# Varying a minibinder against protein S100

The target was a mammalian S100 protein, with this sequence: MSDLEKAMVALIDVFHQYSGREGDKHKLKKSELKELINHELSHFLEEIKEQEVVDKVMETLDNDGDGECDFQEFMAFVAMVTTACHEFFEHE

The starting design was a helical minibinder of 68 residues: SEKEFKRIMRMAKELAERTVRKSRRTGASLNEIELMLEILMHVINRFLPPGEKEELYRWNREFMKRLQ

The two are predicted to dock like this:
Amino acid sequence: MSDLEKAMVALIDVFHQYSGREGDKHKLKKSELKELINHELSHFLEEIKEQEVVDKVMETLDNDGDGECDFQEFMAFVAMVTTACHEFFEHE
Amino acid sequence: SEKEFKRIMRMAKELAERTVRKSRRTGASLNEIELMLEILMHVINRFLPPGEKEELYRWNREFMKRLQ
């Protein structure tokens, strides 16, 4: 597998590690998303301590309004984080 | 160092303004712009000294109020 393909598999695997903790194994609850962000993105993102920030992430990503984040919405979030990192490192 | 902190703060403000301009041209909603800004600040704060991280968050909150 290419490095890109390996990265895509890793994204899928991480999503499932956190989405599989409670009832619906296909979606992330707010608490699962917060844990994913703080545990898996700790080298790129300062820890998110404020519930208001977690709520904003979920509200913005949750297209169907069910209060949970599916894989497609998770990938949109990853794109936002990766883009922010790319912008910051280019300015460095 | 205080010099490095000031440099990072200037860069953060420039990147925030650029993010808003770019996102508005692509038709992003206010909520999407605010989320991008929150993410950007969390990225930048990962590299600020521990005692200085709150200033960037406070600045960003005031900046987002002006986007209204």

The site centred on a hydrophobic groove lined by the target's Val57, Leu61, Phe77, Met80 and Val81. It extended to a target loop running from Ser42 to Ile48, and to the end of the target's C-terminal helix around Phe88 and His91. The binder laid helix 2 along the groove, while helix 1 faced the C-terminal end and helix 3 reached the loop.

All structures and effects on binding described here were computed, not measured.

## The groove and the C-terminal helix

The first mutant, L35F, enlarged a helix 2 leucine that sat against the target's Val57, Thr60, Leu61 and Met80. Predicted binding was reduced relative to the starting design. The ring kept those neighbours and reached target Phe77, but binder Glu34 lost its salt bridge to target Lys56, and binder Val43 left target Phe88. The extra bulk probably shifted the helix in the groove.

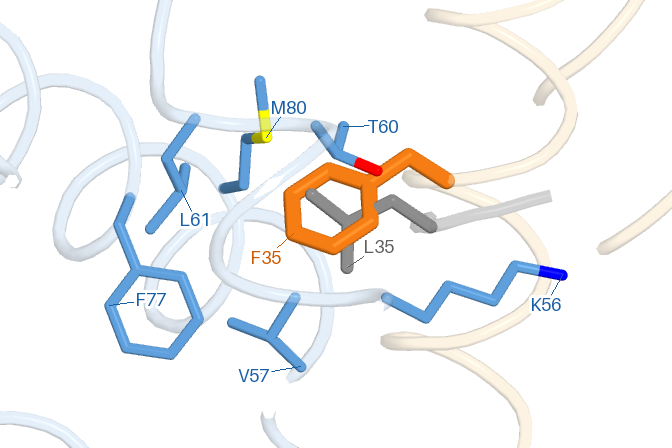
L35F, with the old side chain in gray, the new one in orange, and target residues including Val57, Leu61, Phe77 and Met80 in blue. The close-ups each come from a single predicted structure, whose polar contacts are dashed; the discussion ignores those that don't recur across predictions.

M11V shortened a helix 1 methionine that touched the target's Phe88 and His91. Predicted binding improved, and this mutant became the running best. Valine retained both contacts, and binder Leu15 now met target Phe88 as well. A compact side chain may have let helix 1 settle closer to that ring.

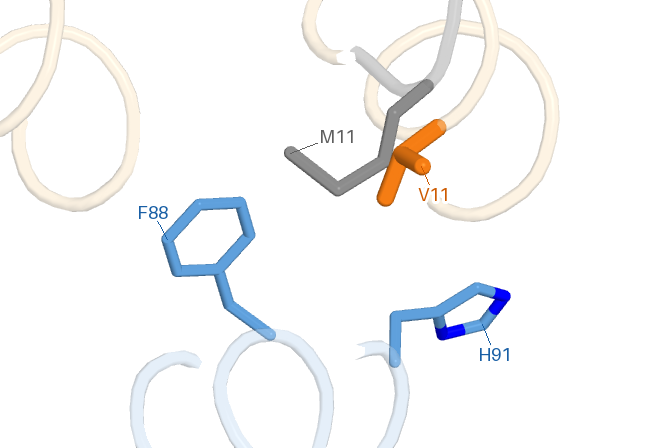
M11V beside the target's Phe88 and His91.

M36V+V43E+R46H altered helix 2, where Met36 rested on target Met80 and Val43 on target Leu45, Ala84 and Cys85. Binder Arg46 hydrogen-bonded to the backbone of target Ser42 and lay along the next stretch of loop. The result was a large predicted loss. The mutant could not be placed reliably on the target, leaving its contacts unknown. Burying the charge of binder Glu43 among nonpolar groups was a plausible cause, though it was not tested alone.

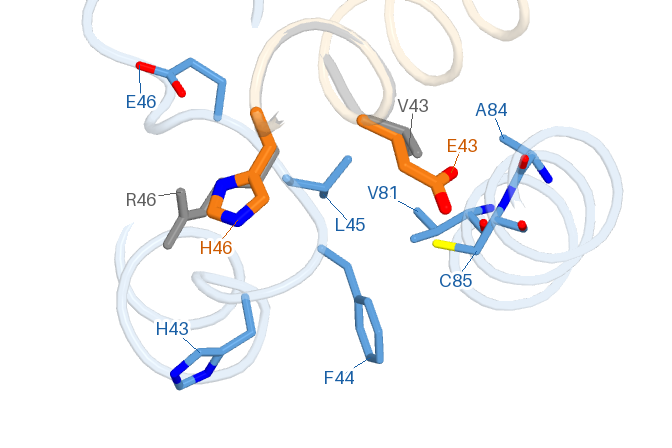
V43E and R46H laid onto the earlier design's pose, near the target's Phe44, Leu45, Ala84 and Cys85.

## The loop and the surface around target Phe88

H42N replaced a helix 2 histidine that touched the target's Glu46 and Val53 and shared a backbone-to-backbone hydrogen bond with that glutamate. Predicted binding was essentially unchanged, so the running best stood. Asparagine contacted target Leu45 and Glu46 and still bonded to the latter's backbone. Binder Tyr57 gained a hydrogen bond to the same glutamate while other packing on the loop lapsed, which suggested an even trade.

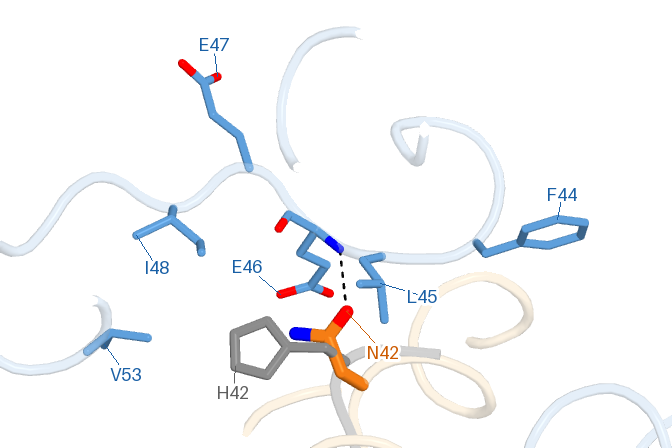
H42N with the target's Leu45, Glu46 and Val53.

I39V+I44M+F47Y varied the hydrophobic face of helix 2. Binder Ile39 had touched target Phe77, Met80 and Val81; binder Ile44 and Phe47 both met target Phe88, with Phe47 also reaching target Phe89. This mutant was expected to be a much weaker binder. The valine kept only target Val81, the methionine and tyrosine touched only target Phe88, and binder Leu15 lost that ring. Thinner packing in several places probably contributed.

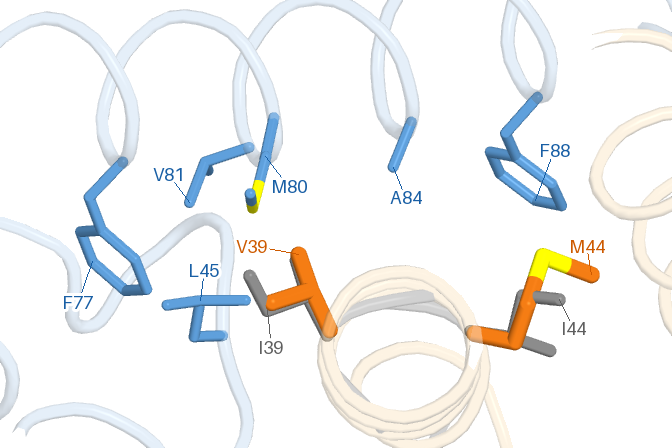
I39V and I44M among the target's Phe77, Met80, Val81 and Phe88.

V11M+L15G+I44V changed binder residues that all bordered target Phe88. Binder Val11 also touched target His91, and binder Leu15 touched target Glu87 and His91. Predicted binding fell sharply. The methionine met target Phe88 and Glu92 and the new valine stayed on Phe88, but glycine made no lasting contact. Glycine both removes a side chain and tends to destabilize helices, making it a likely contributor, although its share could not be separated.

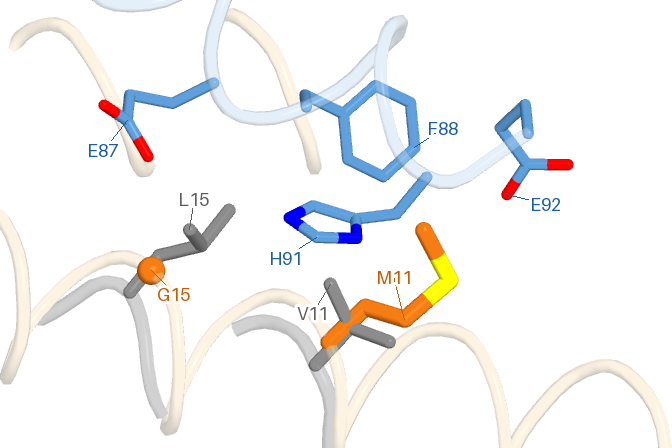
V11M and L15G opposite the target's Glu87, Phe88, His91 and Glu92.

N45A trimmed a helix 2 asparagine that lay against target Glu46. It brought a predicted gain and joined M11V in the running best. Alanine touched the same glutamate, so the contacts did not explain the result. Alanine favors a helix much more than asparagine does, and may have steadied this part of the binder.

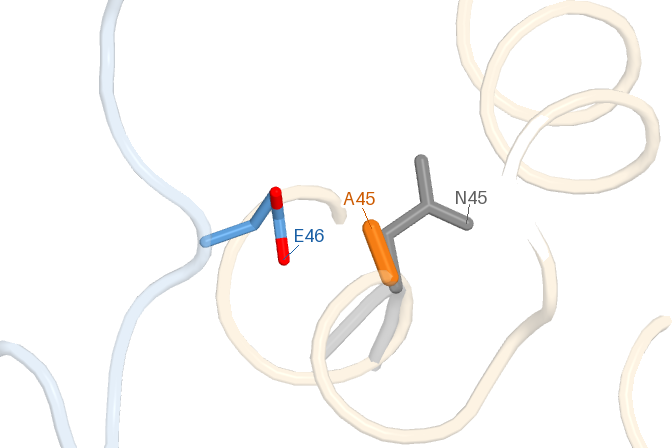
N45A next to the target's Glu46.

E14L put leucine in place of a helix 1 glutamate that only grazed target His91. Predicted binding stayed about level, and the mutation was not kept. Leucine made equally scant contact, while binder Leu15 lost its own contact with that histidine. The position seemed too peripheral for a hydrophobic side chain to help.

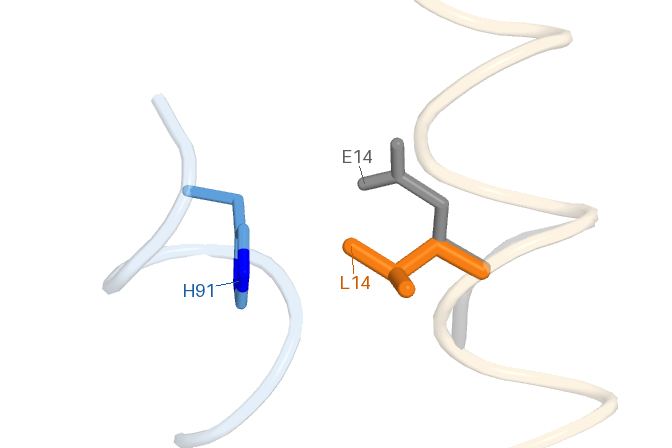
E14L near the target's His91.

I44H exchanged the helix 2 isoleucine on target Phe88 for histidine. The mutant was expected to bind more weakly. Histidine still touched the ring, but binder Val11 and Leu15 both lost it, even as binder Arg7 gained a hydrogen bond to the backbone of target His91. A more polar, differently shaped side chain probably disturbed the hydrophobic cluster shared by helices 1 and 2.

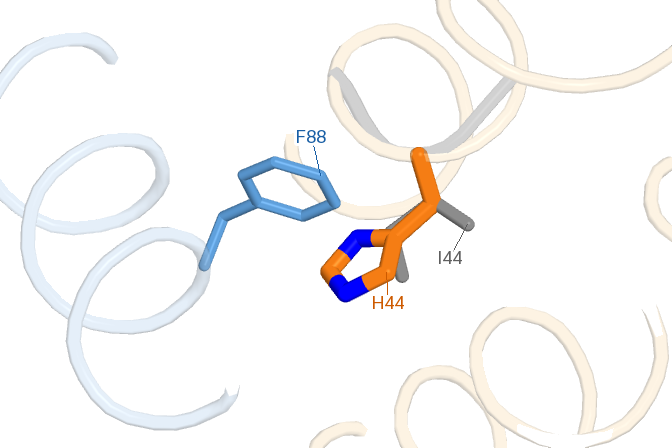
I44H against the target's Phe88.

A45D placed an acid where the binder's alanine touched target Glu46. Predicted binding was reduced. Aspartate kept the contact but brought its negative charge close to the glutamate's, and binder His42 and Lys53 no longer nestled against that residue. Repulsion was the likely reason, perhaps compounded by aspartate's poor fit to a helix.

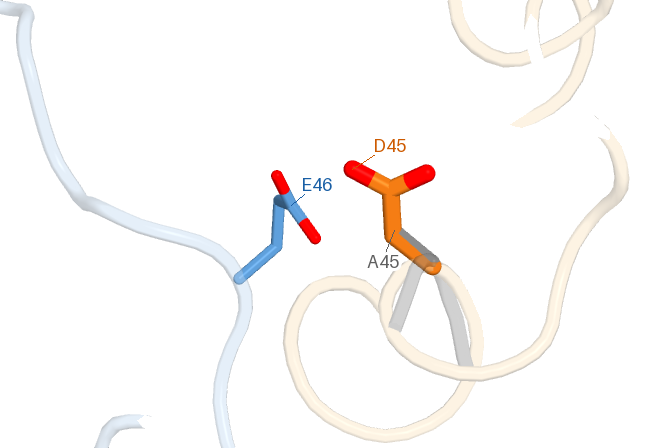
A45D beside the target's Glu46.

## The rim of the groove and the adjoining loop

M36R+E38I+F47K redistributed charge along helix 2. Binder Met36 had rested on target Met80, binder Glu38 had brushed target Val53, and binder Phe47 had contacted target Phe88 and Phe89. Predicted binding improved, and all three mutations entered the running best.

Arginine kept target Met80, lysine kept target Phe88, and isoleucine only skimmed target Val53 and Lys56. Binder Asn31 gained a hydrogen bond to target Lys56, and binder Glu32 moved from target Thr60 to Met80. The long stems of arginine and lysine can cover nonpolar surface, and the added positive charge may have suited this acidic target. No single mutation could be credited.

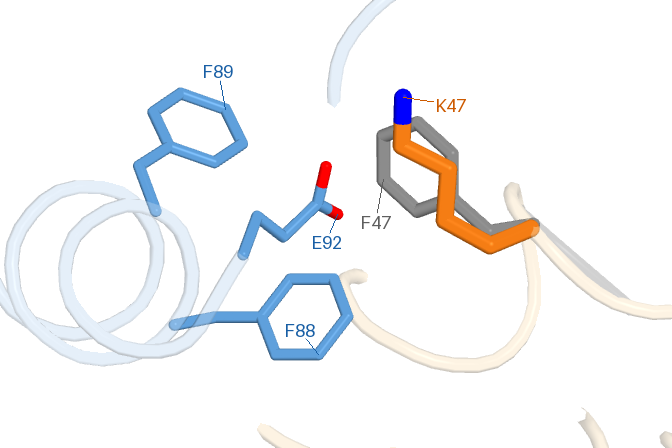
F47K with the target's Phe88, Phe89 and Glu92.

E14A removed the helix 1 glutamate on the fringe of target His91. There was no appreciable change in predicted binding, and the running best was retained. Alanine had no persistent target contact. Together with the leucine result, this suggested that the side chain here mattered little, and that removing negative charge did not help everywhere.

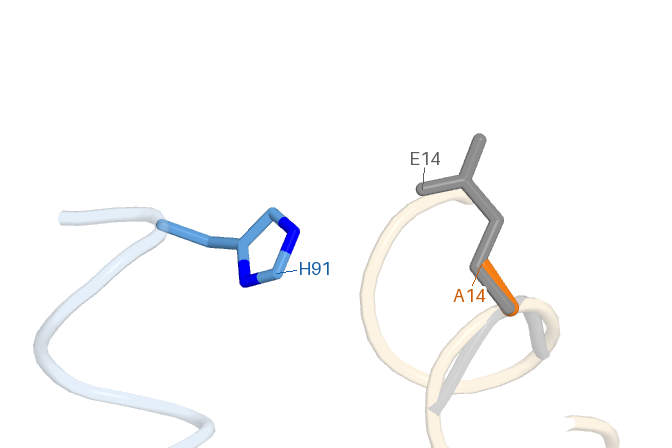
E14A near the target's His91.

R36Y+H42R+V43F introduced large side chains into helix 2. Binder Arg36 had touched target Met80, binder His42 had held target Glu46, and binder Val43 had fitted among target Leu45, Cys85 and Phe88. The combination gave a predicted loss.

Yet the tyrosine added hydrogen bonds to target Glu87 and the Ala84 backbone, and the new arginine formed a salt bridge with target Glu50. The phenylalanine gained target Phe44 and Phe89 but left Leu45. Its ring may have been too bulky for the space, though the tyrosine could also have been responsible.

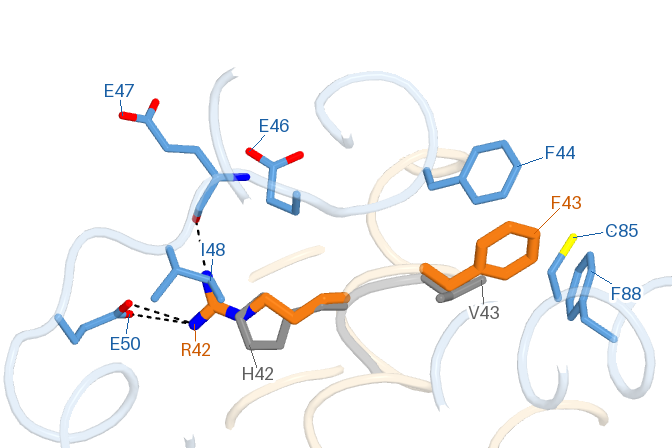
H42R and V43F among the target's Phe44, Glu46, Glu50, Cys85 and Phe88.

V11M+H42L+V43I restored methionine at the binder's contact with target Phe88 and His91, replaced the histidine on target Glu46, and lengthened the valine beside target Leu45, Cys85 and Phe88. Predicted binding was about the same, and none was carried forward. Methionine kept its predecessor's partners, leucine preserved the backbone hydrogen bond while adding target Leu45 and Ile48, and isoleucine added target Ala84. Since valine had earlier outperformed methionine at position 11, opposing effects may have cancelled.

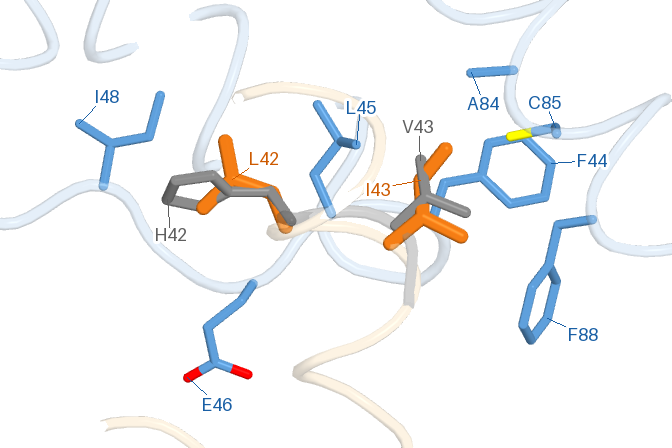
V43I and H42L with the target's Leu45, Ile48, Ala84, Cys85 and Phe88.

R36F+H42M+R46N replaced the binder's arginine on target Met80, its histidine on target Glu46, and the arginine that touched target Phe44 and bonded to the Ser42 backbone. A weaker binder was predicted. Phenylalanine spread onto target Thr83 and Ala84, methionine reached target Leu45 and Ile48, and asparagine bonded to the backbones of target Ser42 and His43. Elsewhere, however, binder Glu32, Ala45 and Lys47 lost packing contacts. Those losses, or the removal of two positive charges, may have outweighed the additions.

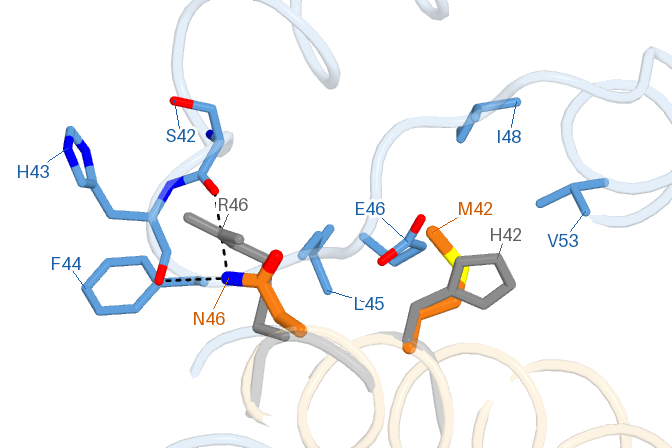
R46N and H42M along the target's Ser42, His43, Phe44, Leu45, Glu46 and Ile48.

H42R alone changed the histidine whose backbone was paired with that of target Glu46. It left predicted binding effectively unchanged and was not adopted. Arginine preserved the pairing, touched target Ile48, bonded to the backbone of target Glu47 and formed a salt bridge with target Glu50. Competition from water may have limited the value of these polar additions. The result also pointed toward R36Y or V43F as the source of the earlier loss.

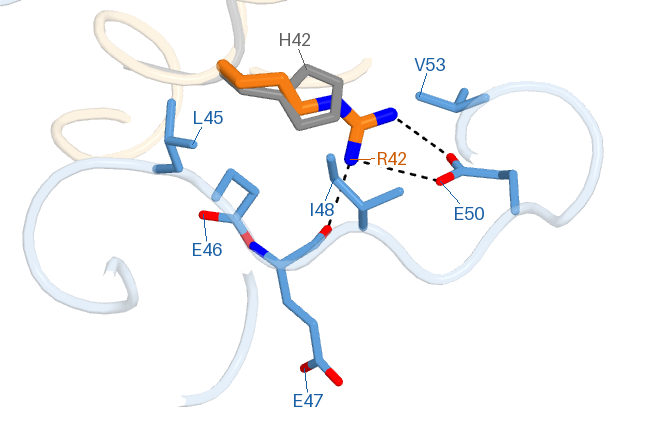
H42R beside the target's Glu46, Glu47, Ile48 and Glu50.

R36H+V43N+A45L altered the binder's arginine on target Met80, its valine among target Leu45, Cys85 and Phe88, and its alanine on target Glu46. Predicted binding was greatly reduced. Histidine and leucine retained the old partners. Asparagine bonded to the backbone of target Phe44 and touched Ala84 and Cys85, but lost Leu45 and Phe88. As with V43E, a polar group in a hydrophobic pocket was the likeliest problem, again without a single mutant to confirm it.

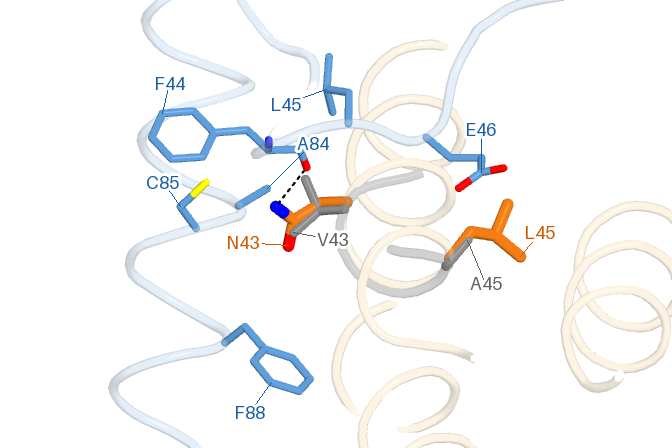
V43N and A45L near the target's Phe44, Leu45, Glu46, Cys85 and Phe88.

## The edges at target Glu87 and Ser42

T19S removed a methyl group from a helix 1 threonine that scarcely reached target Glu87. With neither a clear gain nor a loss predicted, the running best stayed. Serine made no stable contact, and binder Lys22 lost its salt bridge to target Glu87, suggesting that this bridge contributed little.

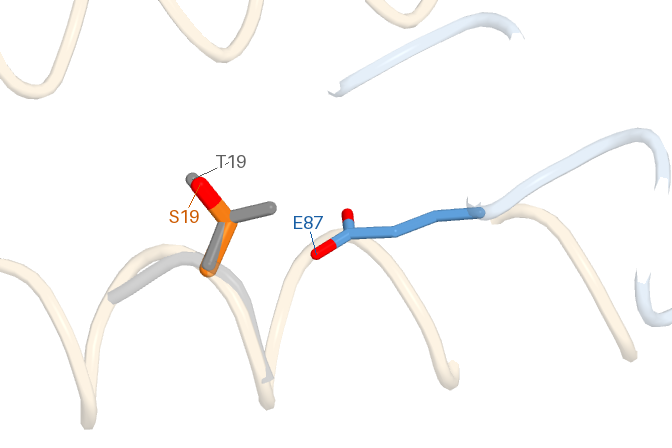
T19S near the target's Glu87.

K22Q+R46Y+Y57V changed a residue in each helix. Binder Lys22 had paired with target Glu87, binder Arg46 had engaged target Phe44 and the Ser42 backbone, and binder Tyr57 had lightly touched target Glu46. Predicted binding declined. Glutamine only grazed target Glu87, valine had no lasting contact, and the new tyrosine leaned on target His43 without the hydrogen bond. Losing that bond along with two positive charges was a plausible explanation.

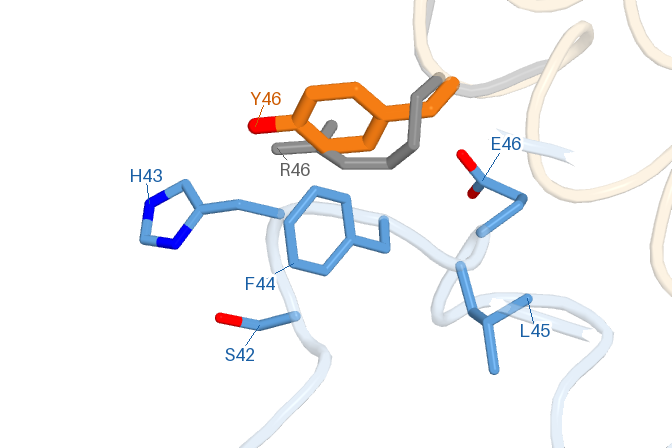
R46Y beside the target's Ser42, His43 and Phe44.

## The whole interface

The best design overall was M11V+M36R+E38I+N45A+F47K. Its predicted binding was far better than that of the starting design, and its interface was modelled with confidence.

Its sequence was: SEKEFKRIMRVAKELAERTVRKSRRTGASLNEIELRLIILMHVIARKLPPGEKEELYRWNREFMKRLQ

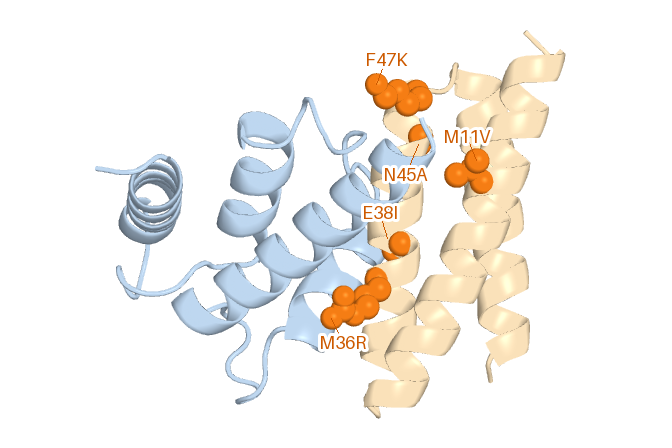
The final complex, with the target in pale blue, the binder in pale orange and the side chains that differ from the start as orange spheres.

The predictions favored a core of moderately sized aliphatic side chains. The binder's Leu35 and Ile39 filled the groove, its Val43 sat between target Leu45 and Cys85, and its Val11, Leu15 and Ile44 enclosed target Phe88.

At the loop, they favored alanine at binder position 45, and the best design kept Arg46 bonded to the backbone of target Ser42 and Lys53 paired with target Glu46. Binder position 42 accepted several side chains, each retaining a hydrogen bond to that glutamate's backbone. Around the rim, long basic residues at binder positions 36 and 47 were favored as a set with isoleucine at 38, while positions 14 and 19 made little difference.

The predictions disfavored phenylalanine at binder position 35, histidine at 44 and an acid at 45. With less certainty, because the evidence came from combined mutants, they also argued against polar or aromatic residues at 43, smaller residues at 15 and 39, and replacing the binder's Arg46. Extra contacts alone were a poor guide to predicted binding, as several mutants gained them locally while giving up packing elsewhere.